A largely greasy surface, interrupted by exposed backbone and bordered by a lysine, poses a chemical problem: a binder must cover the nonpolar side chains while satisfying the polar groups it buries. Here that surface belongs to a DUF3764 family protein from an Ignavibacteriota bacterium, and the binder is an antibody Fv.

Target: MITIVFSHGVKDFTEWKKVYDANAEHRAKAGVNVTGLYQSVDDPNMVTIIGNVPSVEDFNNFNSDPELISEMQKAGVTGIPEVKILNKVE

Starting design: VH: EVQLQQSGPELVKPGASVKISCKTSGYTFTSYIIYWVKQSLGKSLEWIGGNNARNGKTTYKQFFKGKATLTVDKSSSTAYMELRSLTSEDSAVYYCAREMIYLPILFDFWGQGTSVTVSS VL: DIVMTQSQKFMSTSVGDRVSVTCKSSQNIDKNLAWYQQKPGQSPKALIYSAALRASGVPDHFTGSGSGTDFTLTISNVQSADLAEYFCQQTKSDPRTFGGGTKLEIK

A model of the two together, with the target as the first chain:
Amino acid sequence: MITIVFSHGVKDFTEWKKVYDANAEHRAKAGVNVTGLYQSVDDPNMVTIIGNVPSVEDFNNFNSDPELISEMQKAGVTGIPEVKILNKVE
Amino acid sequence: EVQLQQSGPELVKPGASVKISCKTSGYTFTSYIIYWVKQSLGKSLEWIGGNNARNGKTTYKQFFKGKATLTVDKSSSTAYMELRSLTSEDSAVYYCAREMIYLPILFDFWGQGTSVTVSS
Amino acid sequence: DIVMTQSQKFMSTSVGDRVSVTCKSSQNIDKNLAWYQQKPGQSPKALIYSAALRASGVPDHFTGSGSGTDFTLTISNVQSADLAEYFCQQTKSDPRTFGGGTKLEIK
């Protein structure tokens, strides 16, 4: 079990959030457990998702899923994401 | 600001070797793979190989095995490509570029290119 | 090796037009496709990743589409600054391979 910190821009958070909420089952099937969803203090359209996945391979498979990519385009995701892949220490 | 700063132009004789540097700044070097790409005049981009800056692992296109040697120096955040036994067919612009190790989706930043000219 | 083909080497257009640059892969790559822009005398610049998602700072008039083997970069409302060569790249497997490029000329 590893922790993912995943950040990206969106055109409009409200529209993105609708798509995000609609994909809850897709995330669950991939073993993705979101523990927090955040907006940047300085930019409400910069989103950070913190969650757990079973492995780096599971994260890679989820993130490269063509259906997810189509939903990200529909949701207005912009720019190149940033990712941190972490082992929990405490 | 992310920068990949390559070493300057090389004019060399056939049979010589050159070592091109790619000094990076503005990001965590060990989170990326440094790739090398060849562009001959009037031709497309040709992938040479990559070097994982975290663990030093290299991959090469088969044609470039024995021609190119890729290394990284973590302490200076610098990647290197050595080209050996140069011929006129090695004359090209060579680019370094980075890709996230865990998101292999795009070469998002490129160096400015290093021109290598092999002449008799 | 996965072969990437851009069948048109040159395209000519006018400011304000809409153009489509095509790219075909020799095998299914799903959406593992990137597009790059190379302006004269410059290094390549990232435009599109995952077939359809814009890289940072890329204007909305660049859109990517396609999946499987057929891909398109559409430039709507062409600007003079869009004078460049455009390359596709598959990101599915090593060796990473590029299309032959399409040079866009502005009349």

All structures and outcomes come from comparing computed models, not from measurement. H: and L: mark the binder's heavy and light chains, each numbered sequentially; target residues have no prefix. The reference is the best design so far, initially the starting one.

## Step 1

H:Leu103, in CDR-H3, touches Phe6, Phe59, Pro81 and Val83; L:Leu53, in CDR-L2, touches Ile69, Met72 and Gln73. How do H:Leu103 to Gly and L:Leu53 to Tyr affect complex formation?

Result: It is predicted to be strongly disfavoured. No reliable pose emerges. Glycine probably leaves a hydrophobic patch uncovered, though the tyrosine may also fit poorly.

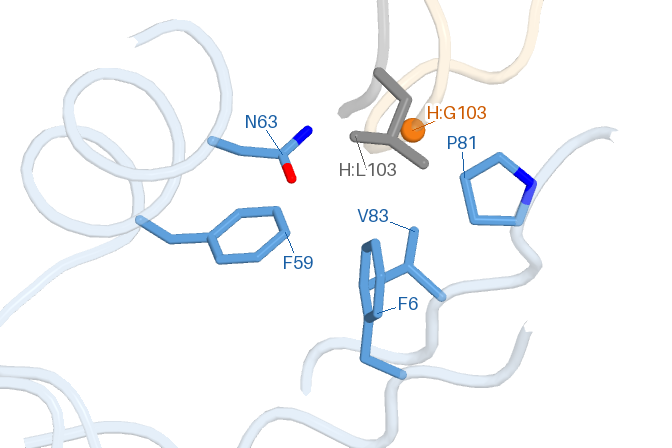
H:Leu103 to Gly, overlaid on the reference pose near Phe6, Phe59 and Val83, with the old side chain gray, the new orange and target residues blue. Only one of the repeated predictions is pictured each time, with dashes for its possible hydrogen bonds; the discussion ignores those that don't recur across predictions.

## Step 2

Framework residue L:Tyr49 lies against Gly79, Ile80 and Pro81 and hydrogen-bonds to the Gly79 backbone. Is L:Tyr49 to Thr a downgrade?

Result: Yes, a large predicted downgrade. The binder no longer docks convincingly, presumably because threonine is too short to replace the ring and its hydroxyl.

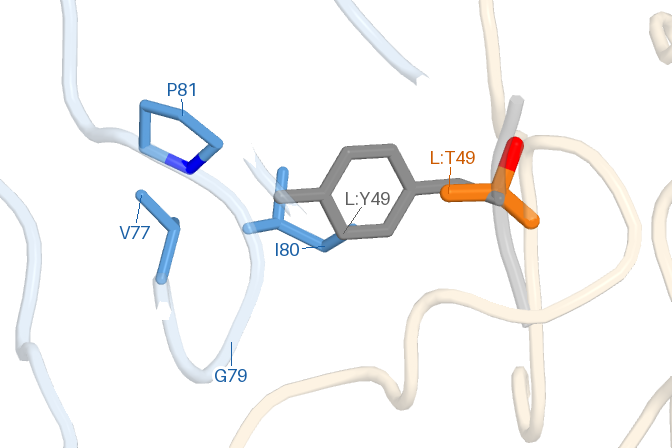
L:Tyr49 to Thr beside Gly79, Ile80 and Pro81.

## Step 3

L:Asp30, in CDR-L1, touches Pro66. L:Arg54 sits near Lys11 and shares a backbone hydrogen bond with Gly79. What do L:Asp30 to Ile and L:Arg54 to Tyr do to binding?

Result: They enhance predicted binding, and this becomes the reference. The Pro66 and Gly79 contacts persist. Relieving repulsion with Lys11 may help, as may giving proline a nonpolar neighbour.

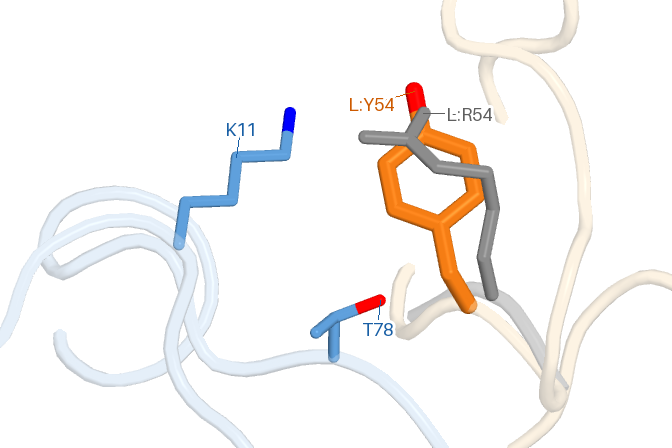
L:Arg54 to Tyr near Lys11 and Thr78.

## Step 4

H:Leu103 now touches Phe59, Pro81 and Val83, H:Leu106 touches Ile80, and L:Tyr54 bonds to Gly79. Are H:Leu103 to Tyr, H:Leu106 to Val and L:Tyr54 to Ser a help, a hindrance or neither?

Result: A predicted help, and all three carry forward. H:Tyr103 adds Phe6 and Asn63, while the other two keep their contacts. H:Met100 gains Val83, and H:Tyr102 a backbone hydrogen bond to Asn60. The ring plausibly fills the patch better, though its effect is not isolated.

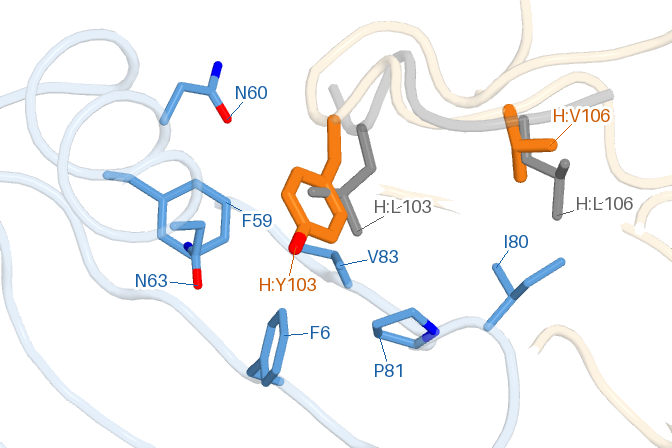
H:Leu103 to Tyr and H:Leu106 to Val among Phe6, Phe59, Asn63 and Ile80.

## Step 5

H:Tyr103 covers the Phe6 patch, L:Ala55 touches Ile80, and L:Ser56 hydrogen-bonds to the Ile80 backbone. How does the complex fare with H:Tyr103 to Leu, L:Ala55 to Leu and L:Ser56 to Leu?

Result: Its formation is predicted to be heavily disfavoured. The Phe6 contact, the Asn60 bond and a salt bridge from L:Asp60 to Lys11 disappear. Both light-chain leucines merely graze Gly79, and seem too bulky to settle against Ile80.

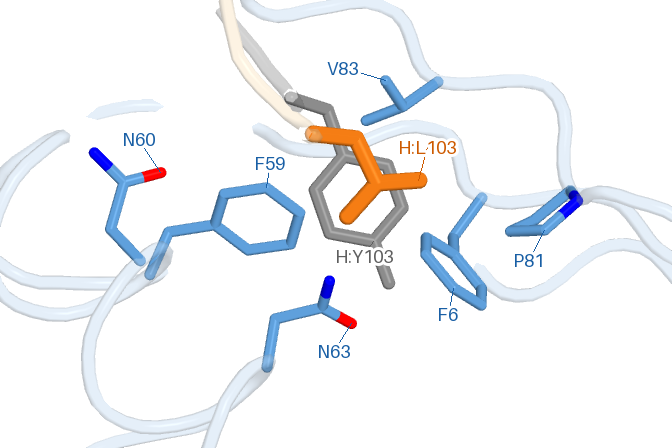
H:Tyr103 to Leu beside Phe6, Phe59 and Asn63.

## Step 6

L:Ser54 bonds to Gly79, backbone to backbone. Does L:Ser54 to Thr count as a downgrade?

Result: No, essentially a lateral move in the prediction; serine stays. The bond survives, as it needs no side chain. The Lys11 salt bridge goes, suggesting it contributes little.

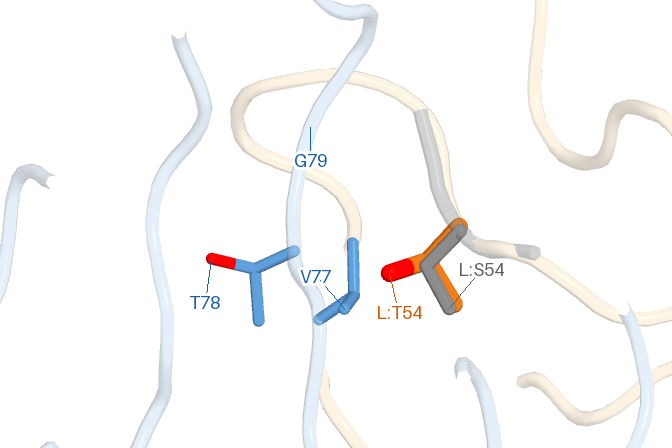
L:Ser54 to Thr near Val77, Thr78 and Gly79.

## Step 7

H:Tyr102 touches Val56 and Ile85 and bonds to Asn60; H:Asp108 and L:Tyr49 both meet Ile80. What happens to binding with H:Tyr102 to Gln, H:Asp108 to Asn and L:Tyr49 to Ala?

Result: Predicted binding is severely impaired, with no dependable pose. Given step 2, losing L:Tyr49 may suffice, so the heavy-chain mutations cannot be judged.

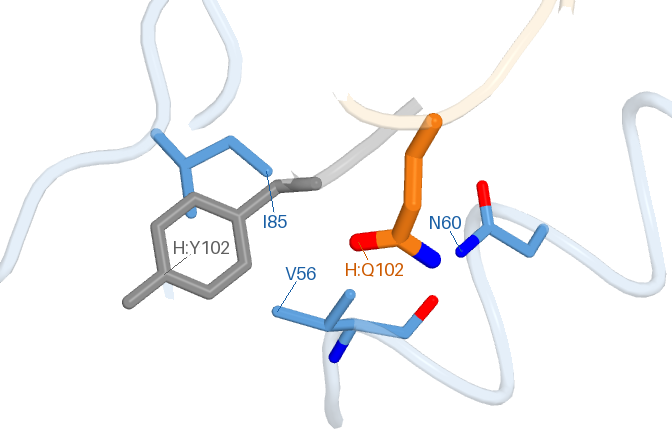
H:Tyr102 to Gln, overlaid on the reference pose near Val56, Asn60 and Ile85.

## Step 8

H:Tyr103 occupies the hydrophobic patch, while L:Ser54 and L:Ser56 bond to Gly79 and Ile80. What is your verdict on H:Tyr103 to Glu, L:Ser54 to Gly and L:Ser56 to Asp?

Result: A major predicted hindrance. Both light-chain bonds persist. Glutamate hydrogen-bonds to Asn63 but retains only Val83 of the patch, and the H:Met100 contact and Asn60 bond vanish. A charge probably suits this greasy spot poorly.

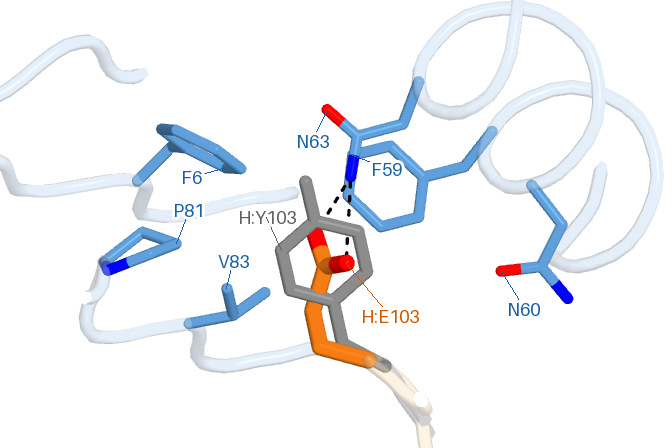
H:Tyr103 to Glu among Phe6, Phe59, Asn63 and Val83.

## Step 9

L:Lys31 rests on the helix residues Pro66 and Ile69. How does L:Lys31 to Ile affect complex formation?

Result: It is predicted to be favoured, giving a new reference. Isoleucine keeps both contacts and adds Ser64, likely covering the helix without the cost of partly burying a charge.

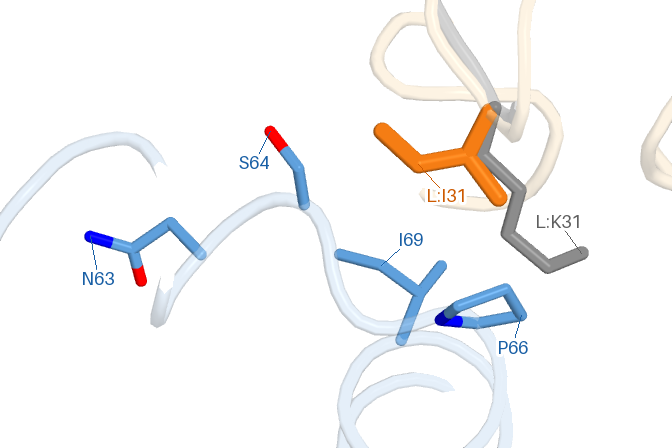
L:Lys31 to Ile beside Ser64, Pro66 and Ile69.

## Step 10

H:Pro104 skims Asn60, L:Ile31 touches Ser64, Pro66 and Ile69, and L:Ala52 meets Gln73 with a backbone hydrogen bond. Is combining H:Pro104 to Gly, L:Ile31 to Val and L:Ala52 to Val a downgrade?

Result: Yes, a predicted downgrade. L:Val31 misses Ile69, and Gln73 loses its bonds to L:52 and L:Gly64. The new glycine may also loosen CDR-H3.

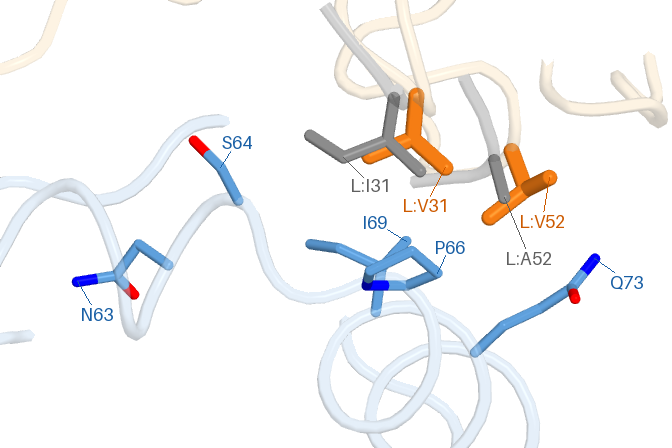
L:Ile31 to Val and L:Ala52 to Val near Pro66, Ile69 and Gln73.

## Step 11

L:Ile30 touches Pro66, L:Ser50 touches Ile69, and L:Ser56 bonds to Ile80. What do L:Ile30 to Phe, L:Ser50 to Gln and L:Ser56 to Pro do to binding?

Result: They greatly impair modelled binding. Phenylalanine leaves Pro66, and proline touches Ile80 but cannot donate a hydrogen bond. These losses apparently outweigh glutamine's new bond to the Asn63 backbone.

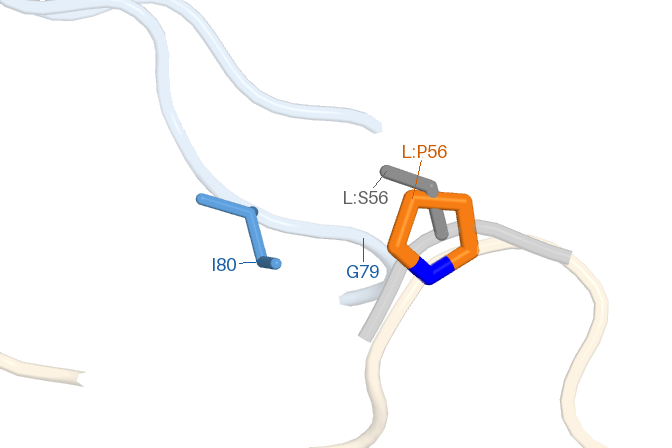
L:Ser56 to Pro beside Gly79 and Ile80.

## Step 12

L:Ile30 and L:Ile31 both lie against Pro66. Do L:Ile30 to Gly and L:Ile31 to Phe help, hinder or neither?

Result: A large predicted hindrance. Glycine loses Pro66 and phenylalanine misses Ser64. More distant contacts with Asn60, Gln73 and Pro81 also lapse, perhaps because the ring nudges the chains apart.

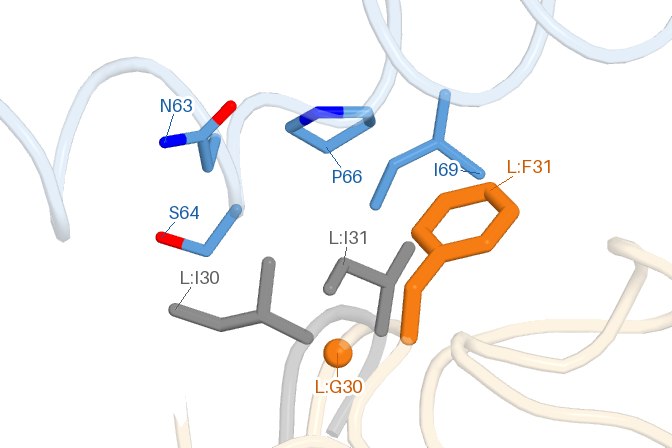
L:Ile30 to Gly and L:Ile31 to Phe near Ser64, Pro66 and Ile69.

## Step 13

H:Val106 and L:Tyr49 meet Ile80, and L:Ile31 covers the Pro66 helix. How does complex formation respond to H:Val106 to Thr, L:Ile31 to Gly and L:Tyr49 to Ala?

Result: It is predicted to be disfavoured. The binder docks differently, with little or no contact from the new residues, probably because the original arrangement has lost too much packing.

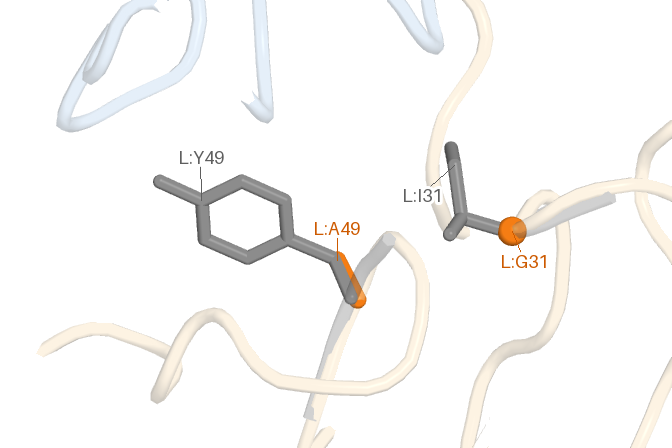
L:Ile31 to Gly and L:Tyr49 to Ala, with the reference overlaid on the variant's pose.

## Step 14

H:Tyr103 covers the Phe6 patch, H:Ile105 touches Pro81, and L:Ala55 touches Ile80. Do H:Tyr103 to Phe, H:Ile105 to Pro and L:Ala55 to Leu make a downgrade?

Result: Yes, a steep one in the prediction. Phenylalanine keeps all of tyrosine's contacts, so suspicion falls on the proline and leucine, which lose their partners. The Asn60 and Ile80 hydrogen bonds also go, although H:Pro104 gains some packing.

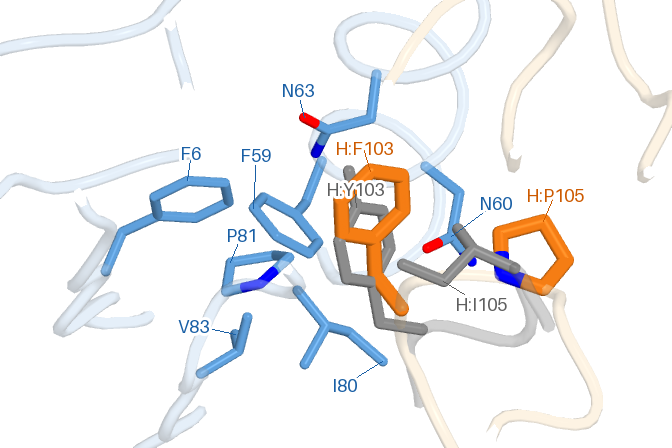
H:Tyr103 to Phe and H:Ile105 to Pro near Phe6, Phe59 and Pro81.

## Step 15

H:Tyr103 reaches Phe6 and Asn63, L:Ile30 touches Pro66, and L:Ser54 bonds to Gly79. How do H:Tyr103 to Leu, L:Ile30 to Asn and L:Ser54 to Arg alter binding?

Result: They impair predicted binding. Asparagine adds a bond to the Ser64 backbone, but leucine misses Phe6 and Asn63, and the Asn60 and Ile80 bonds lapse. Arginine probably renews the repulsion with Lys11.

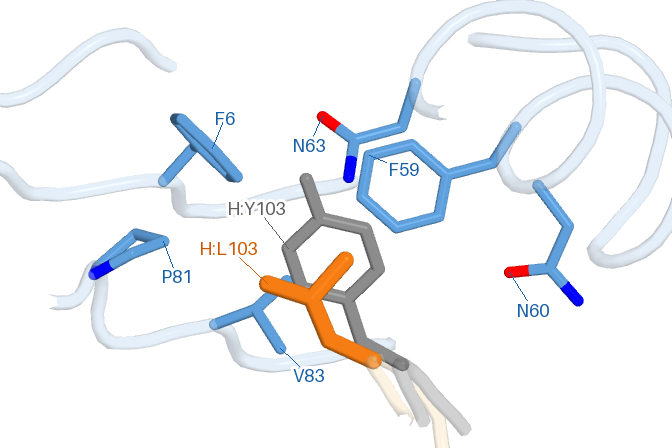
H:Tyr103 to Leu among Phe6, Phe59, Asn63 and Pro81.

## Step 16

L:Ile31 touches Ser64, Pro66 and Ile69; L:Ser56 bonds to Ile80. Are L:Ile31 to Ser and L:Ser56 to Thr a help, a hindrance or neither?

Result: Neither, really, as modelled, so the reference stands. Threonine preserves the Ile80 bond. Serine hydrogen-bonds to the Ser64 backbone, which may offset the lost packing.

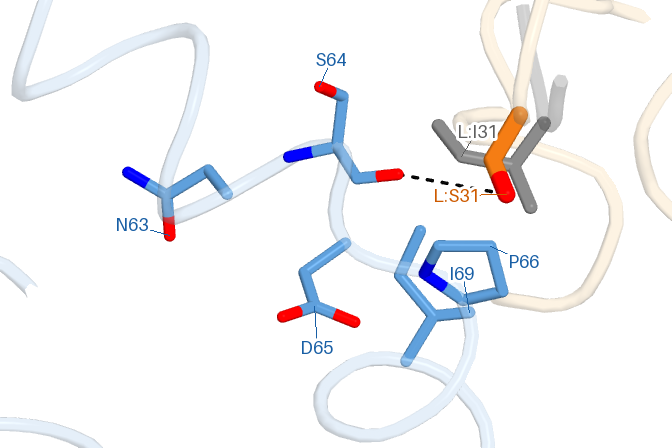
L:Ile31 to Ser beside Ser64, Pro66 and Ile69.

## Step 17

L:Tyr49 spans Gly79 to Pro81, and L:Ala52 meets Gln73. What do you expect of complex formation with L:Tyr49 to Asn and L:Ala52 to Thr?

Result: It is predicted to be strongly disfavoured. Threonine bonds to Gln73, but asparagine finds no lasting partner, the binder shifts, and H:Tyr103 leaves Phe6 and Phe59. L:Tyr49 appears to position the whole interface.

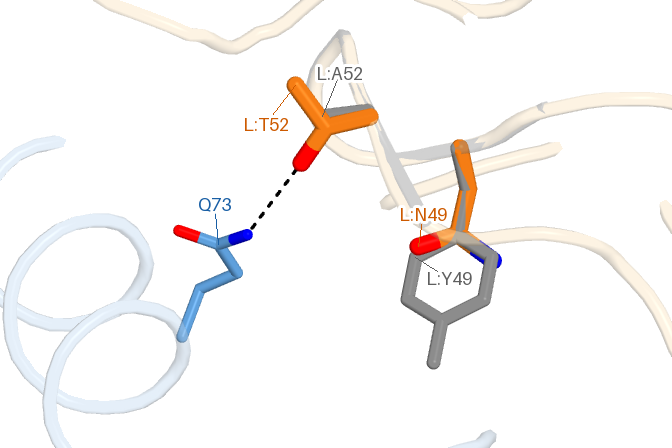
L:Tyr49 to Asn and L:Ala52 to Thr with Gln73, the reference overlaid on the variant's pose.

## What this target wants

The best design comes from step 9 and is predicted to bind far better than the start. It carries H:Leu103 to Tyr, H:Leu106 to Val, L:Asp30 to Ile, L:Lys31 to Ile and L:Arg54 to Ser.

Final design: VH: EVQLQQSGPELVKPGASVKISCKTSGYTFTSYIIYWVKQSLGKSLEWIGGNNARNGKTTYKQFFKGKATLTVDKSSSTAYMELRSLTSEDSAVYYCAREMIYYPIVFDFWGQGTSVTVSS VL: DIVMTQSQKFMSTSVGDRVSVTCKSSQNIIINLAWYQQKPGQSPKALIYSAALSASGVPDHFTGSGSGTDFTLTISNVQSADLAEYFCQQTKSDPRTFGGGTKLEIK

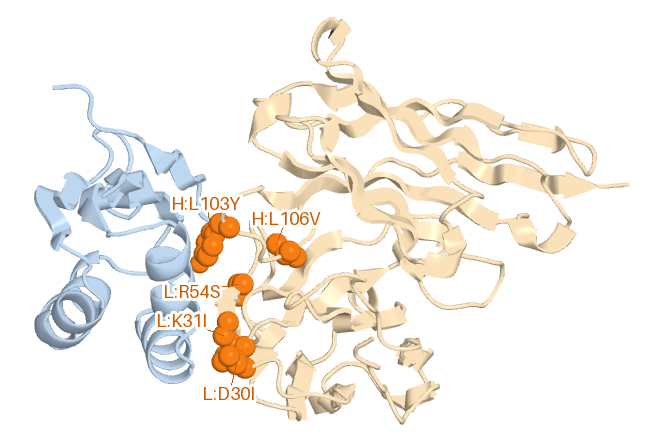
The final complex, target pale blue and binder pale orange, with side chains that differ from the start as orange spheres.

The predictions favour two aromatic anchors: L:Tyr49 on the loop from Gly79 to Pro81, and H:Tyr103 on the Phe6 and Phe59 patch. Only the first is tested alone, and every variant lacking it fares worse. Around Ile80 and Pro81, they favour nonpolar H:105 and H:106, a small L:Ala55, and serine or threonine at L:56, though this evidence comes from combined mutations.

Along the Pro66 helix, they favour isoleucine at L:30 and L:31, with serine a plausible alternative at L:31. L:54 bonds through its backbone and accepts serine or threonine. The predictions argue against positive charge at L:31 or L:54, glycine or glutamate at H:103, and bulky residues at L:55 or L:56.